# Substitutions in a helical minibinder against Imm1

An acidic protein surface poses a chemical problem: its carboxylates are comfortable in water, and a binder has to repay any hydration it strips away. Here the target is the immunity protein Imm1 from Eubacteriales (possibly one domain of it), and the binder is a 64-residue miniprotein. All structures and binding effects below are calculated, not measured.

Target sequence: MLVCANNGNFPANDKDELKTALNAACGEIWLGEGTDSYPCMAILCCEDGASINYFESEGGTAYVSIGDKTRHGTIDVNIDGEVYQLSRGQIVPEEKILEIAEAFMNEMKLPECVEWEKI

Starting binder: QESRRERRYFRRSRRRIRRRLILPIMYVYWRDELGASPEEAEAMIEELEAELELEEEEEEAAEQ

Modelled complex:
């Protein structure tokens, strides 16, 4: 698996490599078999944790992580130098990021350790 | 130069994947923060998709 970030692409083929890659990655983070492959996962880090997005196929369904549904308001995230406002309800805590990423690395399908909203 | 085609290919494919990311972000924002109905948010997504596809086509033409 490849961890693609603004500062480079990092291989991740076990949990230790994945932790190293995620700690080294800057900006928006993309997980997948390559730089243009499906399924793929985006990790959008922000001050409260991250929004995680899963893409099953090029023309197919997108999935957005569900964090705390009772949260309101927005949080800023940077995507390729542009700031976007995300609903706080989709943000998962930092400790969940590695768990979700590891499940994706191991199974290459939608992780079941978190709730998803189908878009 | 030797990587020119490869750099152009990588830039195009990452832009396409990033476009995929913008759509669900904006859908959730319109629905949750602006109170759009599902039908309104879907219509807004279709408009945004068309705009992004046009931008991609213009960028591809400029890179030819």
């Amino acid at each position: 698996m490849l961890v693609c970030a603004n500062n480079g692409n990092f291989p991740a083929n076990d949990k230790d490599e994945l932790k190293t890659a995620l700690n080294a990655a800057c900006g928006e983070i993309w997980l997948g078999e390559g730089t243009d492959s499906y399924p793929c996962m985006a990790i959008l880090c922000c001050e409260d944790g991250a929004s995680i997005n899963y893409f099953e196929s090029e023309g197919g369904t997108a999935y957005v992580s569900i964090g705390d549904k009772t949260r309101h308001g927005t949080i800023d995230v940077n995507i390729d130098g542009e700031v976007y406002q995300l609903s706080r309800g989709q943000i998962v805590p930092e400790e969940k990021i590695l768990e979700i990423a590891e499940a994706f690395m191991n199974e290459m399908k939608l992780p079941e350790c978190v709730e998803w909203e189908k878009i | 130069q030797e990587s020119r085609r490869e750099r152009r290919y990588f830039r195009r494919s990452r832009r396409r994947i990033r476009r995929r990311l913008i759509l669900p972000i904006m859908y959730v924002y319109w629905r949750d923060e602006l109170g759009a109905s599902p039908e309104e948010a879907e219509a807004m997504i279709e408009e945004l998709e068309a705009e992004l596809e046009l931008e991609e086509e213009e960028e591809e033409a400029a890179e030819q």

Each variant is compared with the template, the best design so far. Substitutions are always in the binder, and in its first helix unless noted.

## I22Q and Y27D

The starting binder cannot be placed reliably on Imm1, so Ile22 and Tyr27 have no assignable partners. With these substitutions, predicted binding gets worse. The placement stays uncertain, though losing nonpolar surface may contribute.

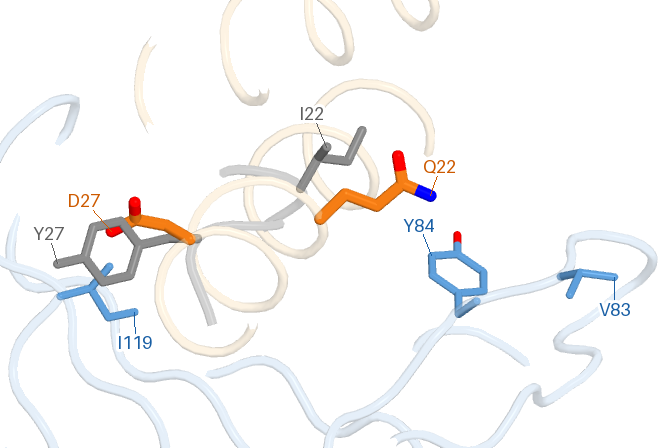
I22Q and Y27D near target Tyr84 and Ile119, with old side chains in gray, new ones in orange and target residues in blue. Only one of the repeated predictions is pictured each time, with dashes for its possible hydrogen bonds; the description keeps to bonds found in a majority of the models.

## Y29Q and R31Y

Tyr29 and Arg31 likewise lack defined contacts. The computed verdict on this pair is affinity-reducing. No dependable complex emerges to explain why.

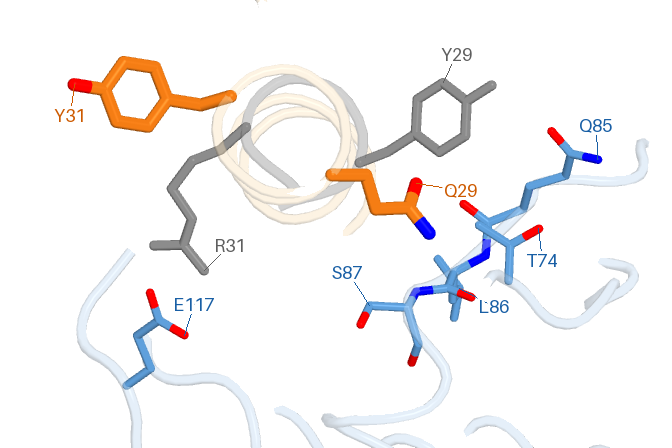
Y29Q and R31Y with target Gln85, Ser87 and Glu117.

## R20P and L21Y

What Arg20 and Leu21 touch is unresolved. In the model, replacing them appears to compromise binding. The pose remains doubtful; proline, which has no backbone NH, may disturb the helix.

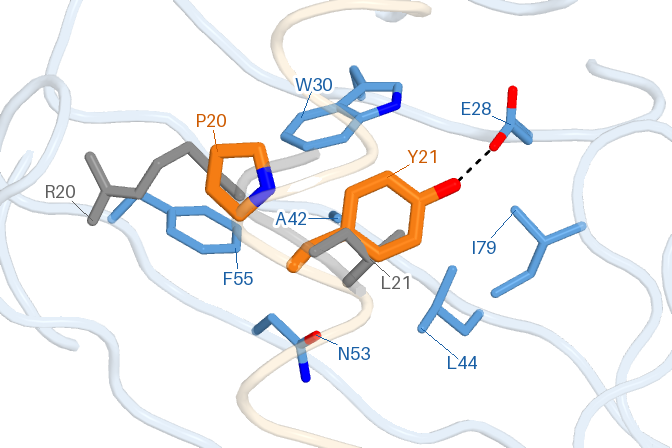
R20P and L21Y with target Trp30, Leu44 and Phe55.

## R16H and I25P

Neither Arg16 nor Ile25 has an established partner. Introduced together, these substitutions lower the predicted affinity. New contacts cannot be read, and either the lost charge or the proline could be responsible.

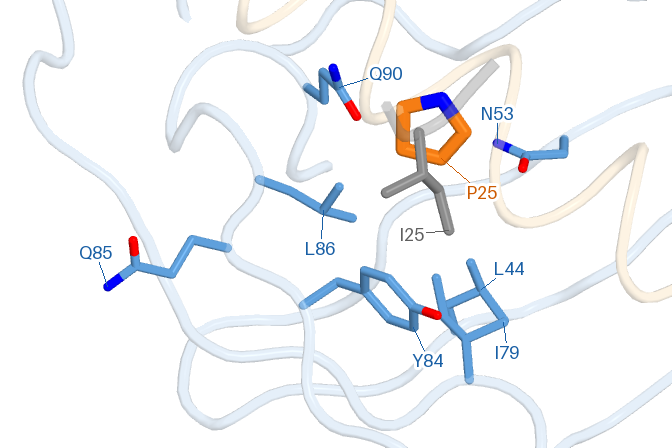
I25P with target Ile79, Tyr84 and Leu86.

## R18H and L21V

Arg18 and Leu21, both without known contacts, give way to smaller residues. Modelled binding gets worse. The binder still has no settled position, so the cause is open.

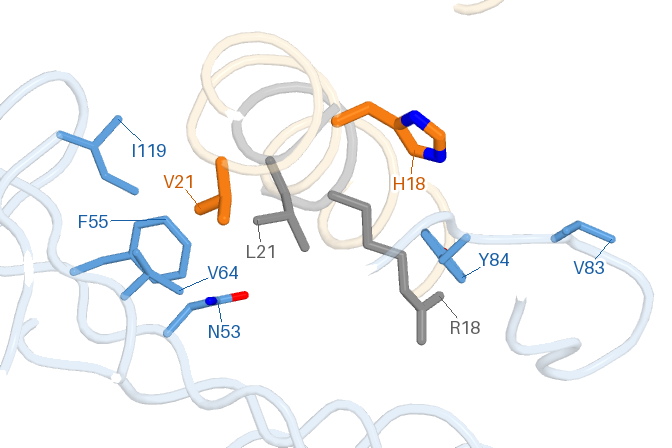
R18H and L21V near target Phe55 and Tyr84, with the old binder overlaid on the new pose.

## S13N and R31Y

Ser13 and Arg31 have no trustworthy contacts. This pair is predicted to reduce affinity, again without a clear pose. Both variants containing R31Y fare worse, but neither isolates it.

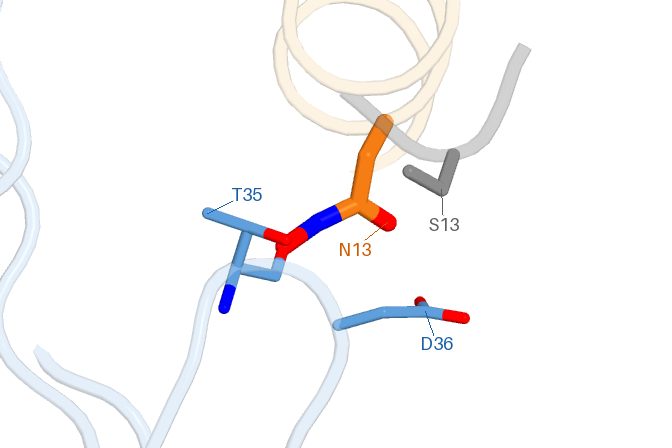
S13N with target Thr35 and Asp36.

## L21F and Y27P

Leu21 and Tyr27 are still unplaced in the template. By calculation, these substitutions appear to weaken binding. The geometry stays uncertain, with a mid-helix proline one plausible liability.

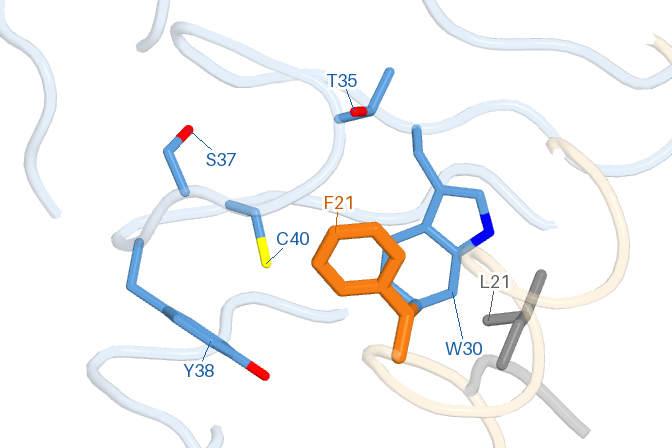
L21F near target Trp30 and Tyr38, with the old binder overlaid on the new pose.

## R20E and L21D

Acids replace Arg20 and Leu21, whose partners are undefined. The expected affinity is compromised. No reliable contacts appear, but added negative charge may suit an acidic target poorly.

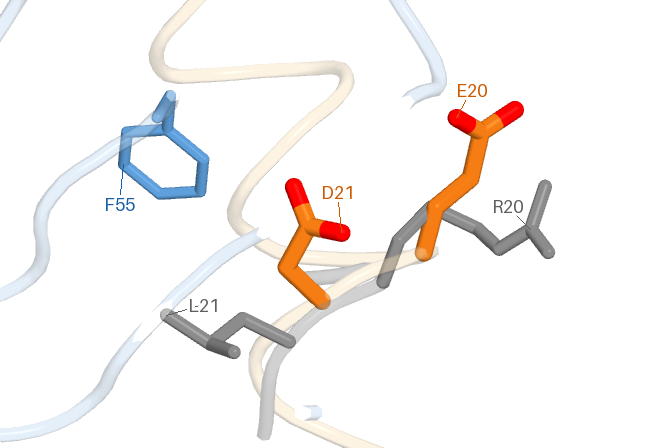
R20E and L21D near target Phe55, with the old binder overlaid on the new pose.

## S13A

Ser13, with no assigned partner, loses its hydroxyl. Predicted binding stays about where it was. Ala13 rests against target Asp36, but that is not enough to displace the template.

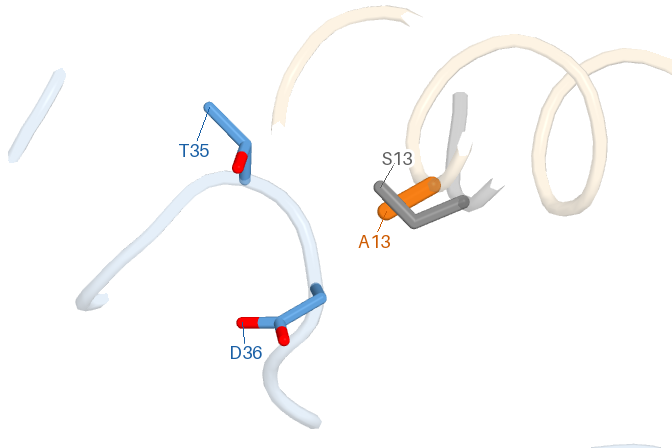
S13A with target Thr35 and Asp36.

## Y9K

Tyr9 has no dependable contact either. The model classes this substitution as roughly affinity-neutral. The pose is still unresolved, suggesting that extra positive charge alone is not enough.

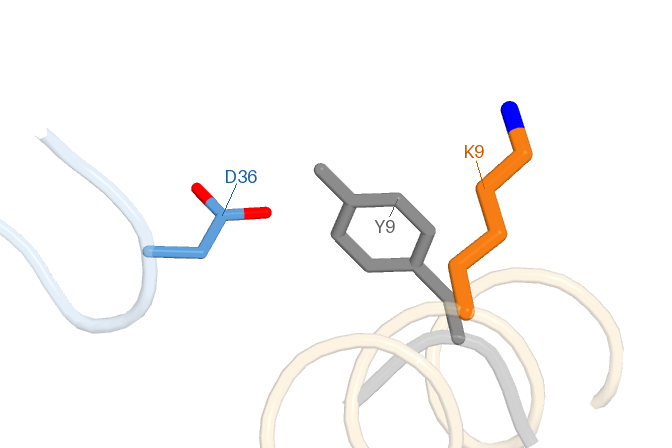
Y9K with target Asp36.

## I17K

Ile17, also without a defined partner, becomes lysine. This appears to boost predicted binding greatly, and the variant becomes the template.

The binder now has a credible pose. Lys17 lies against target Trp30 and hydrogen-bonds to the backbone of target Thr35. Lysine probably fits because its methylenes can cover the indole while its amine reaches a loop carbonyl, something isoleucine cannot do.

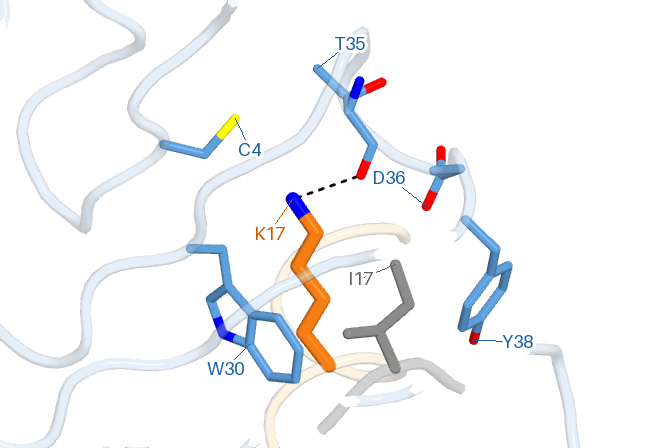
I17K with target Trp30, Thr35 and Asp36.

## E33R

Binder Glu33 touches target Gly73 and Thr74 and hydrogen-bonds to Ser87. With arginine here, computed affinity is about conserved, and the template stays.

Arg33 keeps both neighbors but bonds to the Gly73 backbone instead. Binder Ile25 gains target Tyr84, while binder Tyr9 and Tyr29 lose hydrogen bonds. The exchanges seem to cancel.

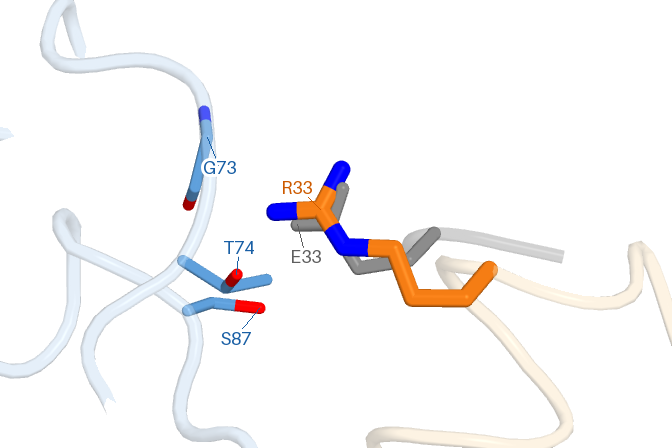
E33R with target Gly73, Thr74 and Ser87.

## I22G

Binder Ile22 sits against target Tyr84. When its side chain is removed, predicted binding gets much worse.

Gly22 only grazes the ring, and binder Arg14 loses target Cys4 and Asn6. New contacts from binder Leu21 and Ile25 do not compensate. Lost nonpolar cover and a more flexible helix are both likely costs.

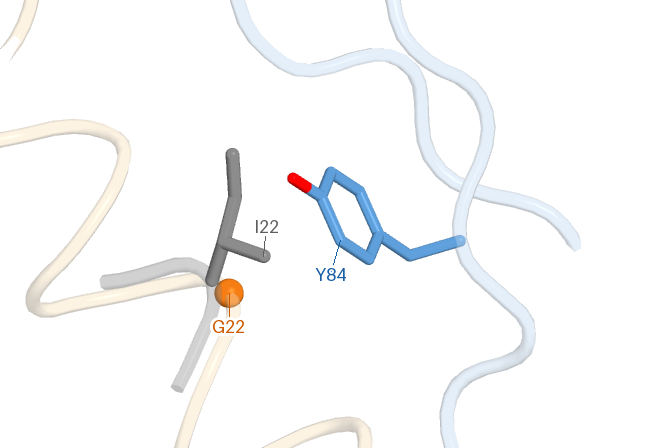
I22G with target Tyr84.

## S13A and Y29P

Binder Ser13 hydrogen-bonds to target Asp36, while Tyr29 touches target Thr74 and bonds to Gln85. The computed verdict is strongly affinity-reducing.

The defined pose disappears. S13A alone was about neutral, which points toward the proline distorting the helix, although that comparison used the earlier template.

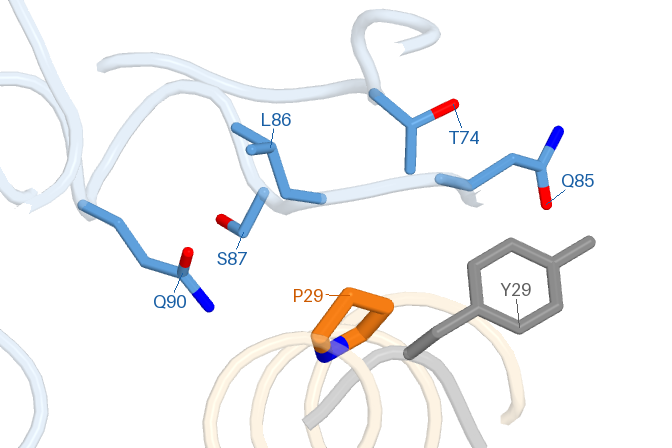
Y29P with target Thr74, Gln85 and Leu86.

## P24T and M44R

Binder Pro24 contacts target Phe55 and Ala62; Met44, in the second helix, has no persistent target contact. The pair appears to improve modelled binding, and both substitutions enter the template.

Thr24 meets target Ile119, and Arg44 has no steady partner. Binder Tyr9 and Phe10 gain contacts at target Asp36, Asn9 and Thr35, though Tyr9 and Tyr29 lose hydrogen bonds. Restoring a backbone NH may regularize the helix, but Arg44 could also help through overall charge.

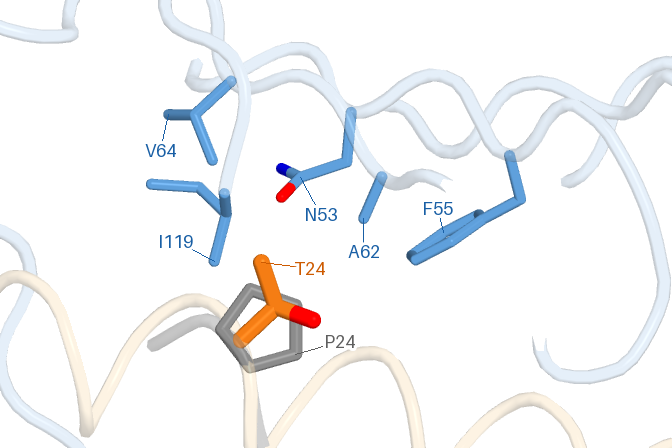
P24T with target Phe55, Ala62 and Ile119.

## F10E and R20G

Binder Phe10 touches target Asn9 and Thr35. Arg20 lies on target Phe55 and Gly59 and bonds to the backbones of Ser57 and Gly60. Together the substitutions raise predicted affinity, giving a new template.

Glu10 retains Thr35, and Gly20 scarcely reaches Phe55. Binder Arg16 gains a salt bridge to target Glu58, and Lys17 adds Asp36 and a bond to the Ser37 backbone, while binder Ser13, Leu21 and Ile22 give up contacts. The helix may reseat without the bulky arginine, but neither substitution is tested alone.

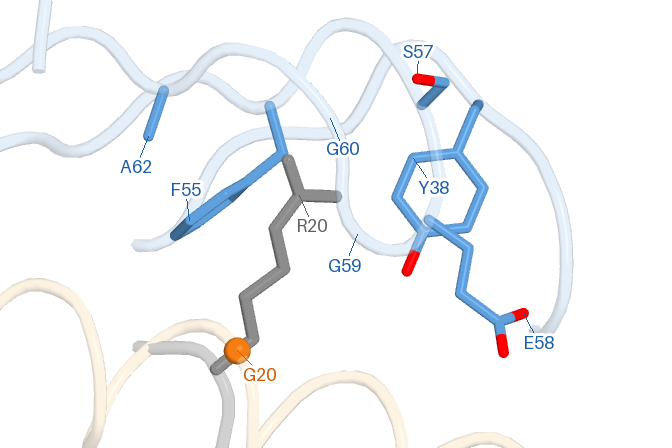
R20G with target Phe55, Ser57 and Glu58.

## R18Y and L21I

Binder Arg18 forms salt bridges with target Glu28 and Asp80. Leu21 nestles among target Trp30, Ala42, Leu44, Asn53, Phe55 and Ile79. With both replaced, expected binding gets much worse.

Tyr18 hydrogen-bonds to Glu28 but cannot make salt bridges, and Ile21 loses Ala42 and Asn53. Binder Arg14 picks up Asp80 but releases Ala5 and Asn6. Lost charge pairing and the poorer reach of a β-branched side chain could each contribute.

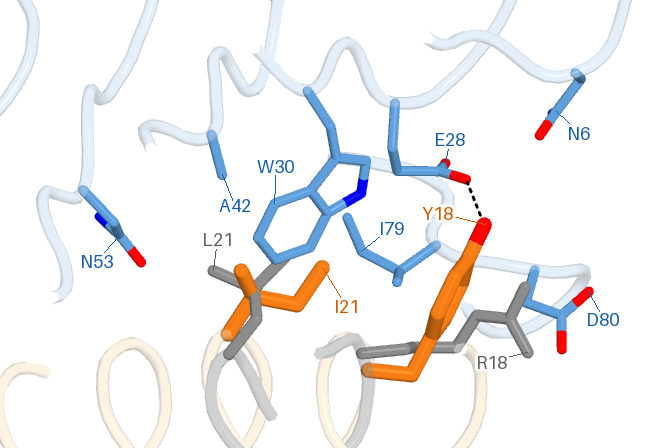
R18Y and L21I with target Glu28, Trp30, Ala42 and Asp80.

## What the predictions favor

The best design carries F10E, I17K, R20G, P24T and M44R. It has a confidently modelled interface and is predicted to bind far better than the start.

Final binder: QESRRERRYERRSRRRKRRGLILTIMYVYWRDELGASPEEAEARIEELEAELELEEEEEEAAEQ

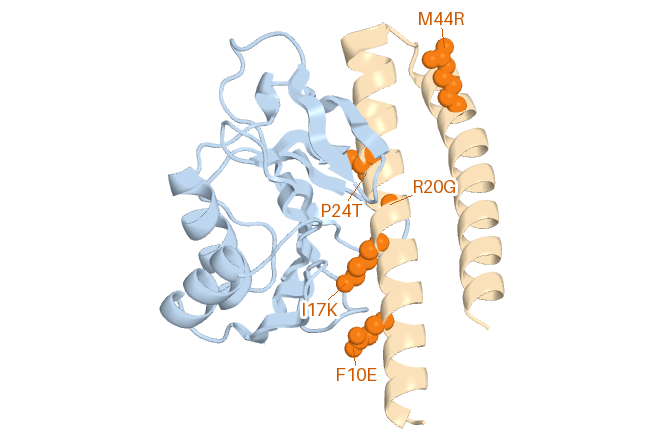
The final complex, with the target in pale blue, the binder in pale orange and substituted side chains as orange spheres.

The predictions favor a helix with a nonpolar middle and well-placed cations. The clearest evidence is for lysine at binder position 17, spanning target Trp30 and the Thr35 to Ser37 loop, and for a nonpolar side chain at 22 against target Tyr84. Leu21 fills the pocket by target Trp30 and Phe55; every replacement fares worse, though always alongside another substitution. Binder Ile25 and Met26 also cover target Tyr84, while Thr24, Tyr27 and Val28 surround target Ile119.

Around this core, binder arginines pair with target acids: Arg14 with Glu28, Arg16 with Glu58, Arg18 with Glu28 and Asp80, and Arg31 with Glu117. Position 33 tolerates either charge, and position 20 can do without a side chain, at least alongside Glu10.

Avoid stripping the nonpolar core, neutralizing Arg18 or adding proline to the binding helix, bearing in mind that the last two cautions rest on paired substitutions. Binder Asp32 and Glu59 remain near target Glu117 and Asp80, respectively, and relieving those like-charge pairs is untested.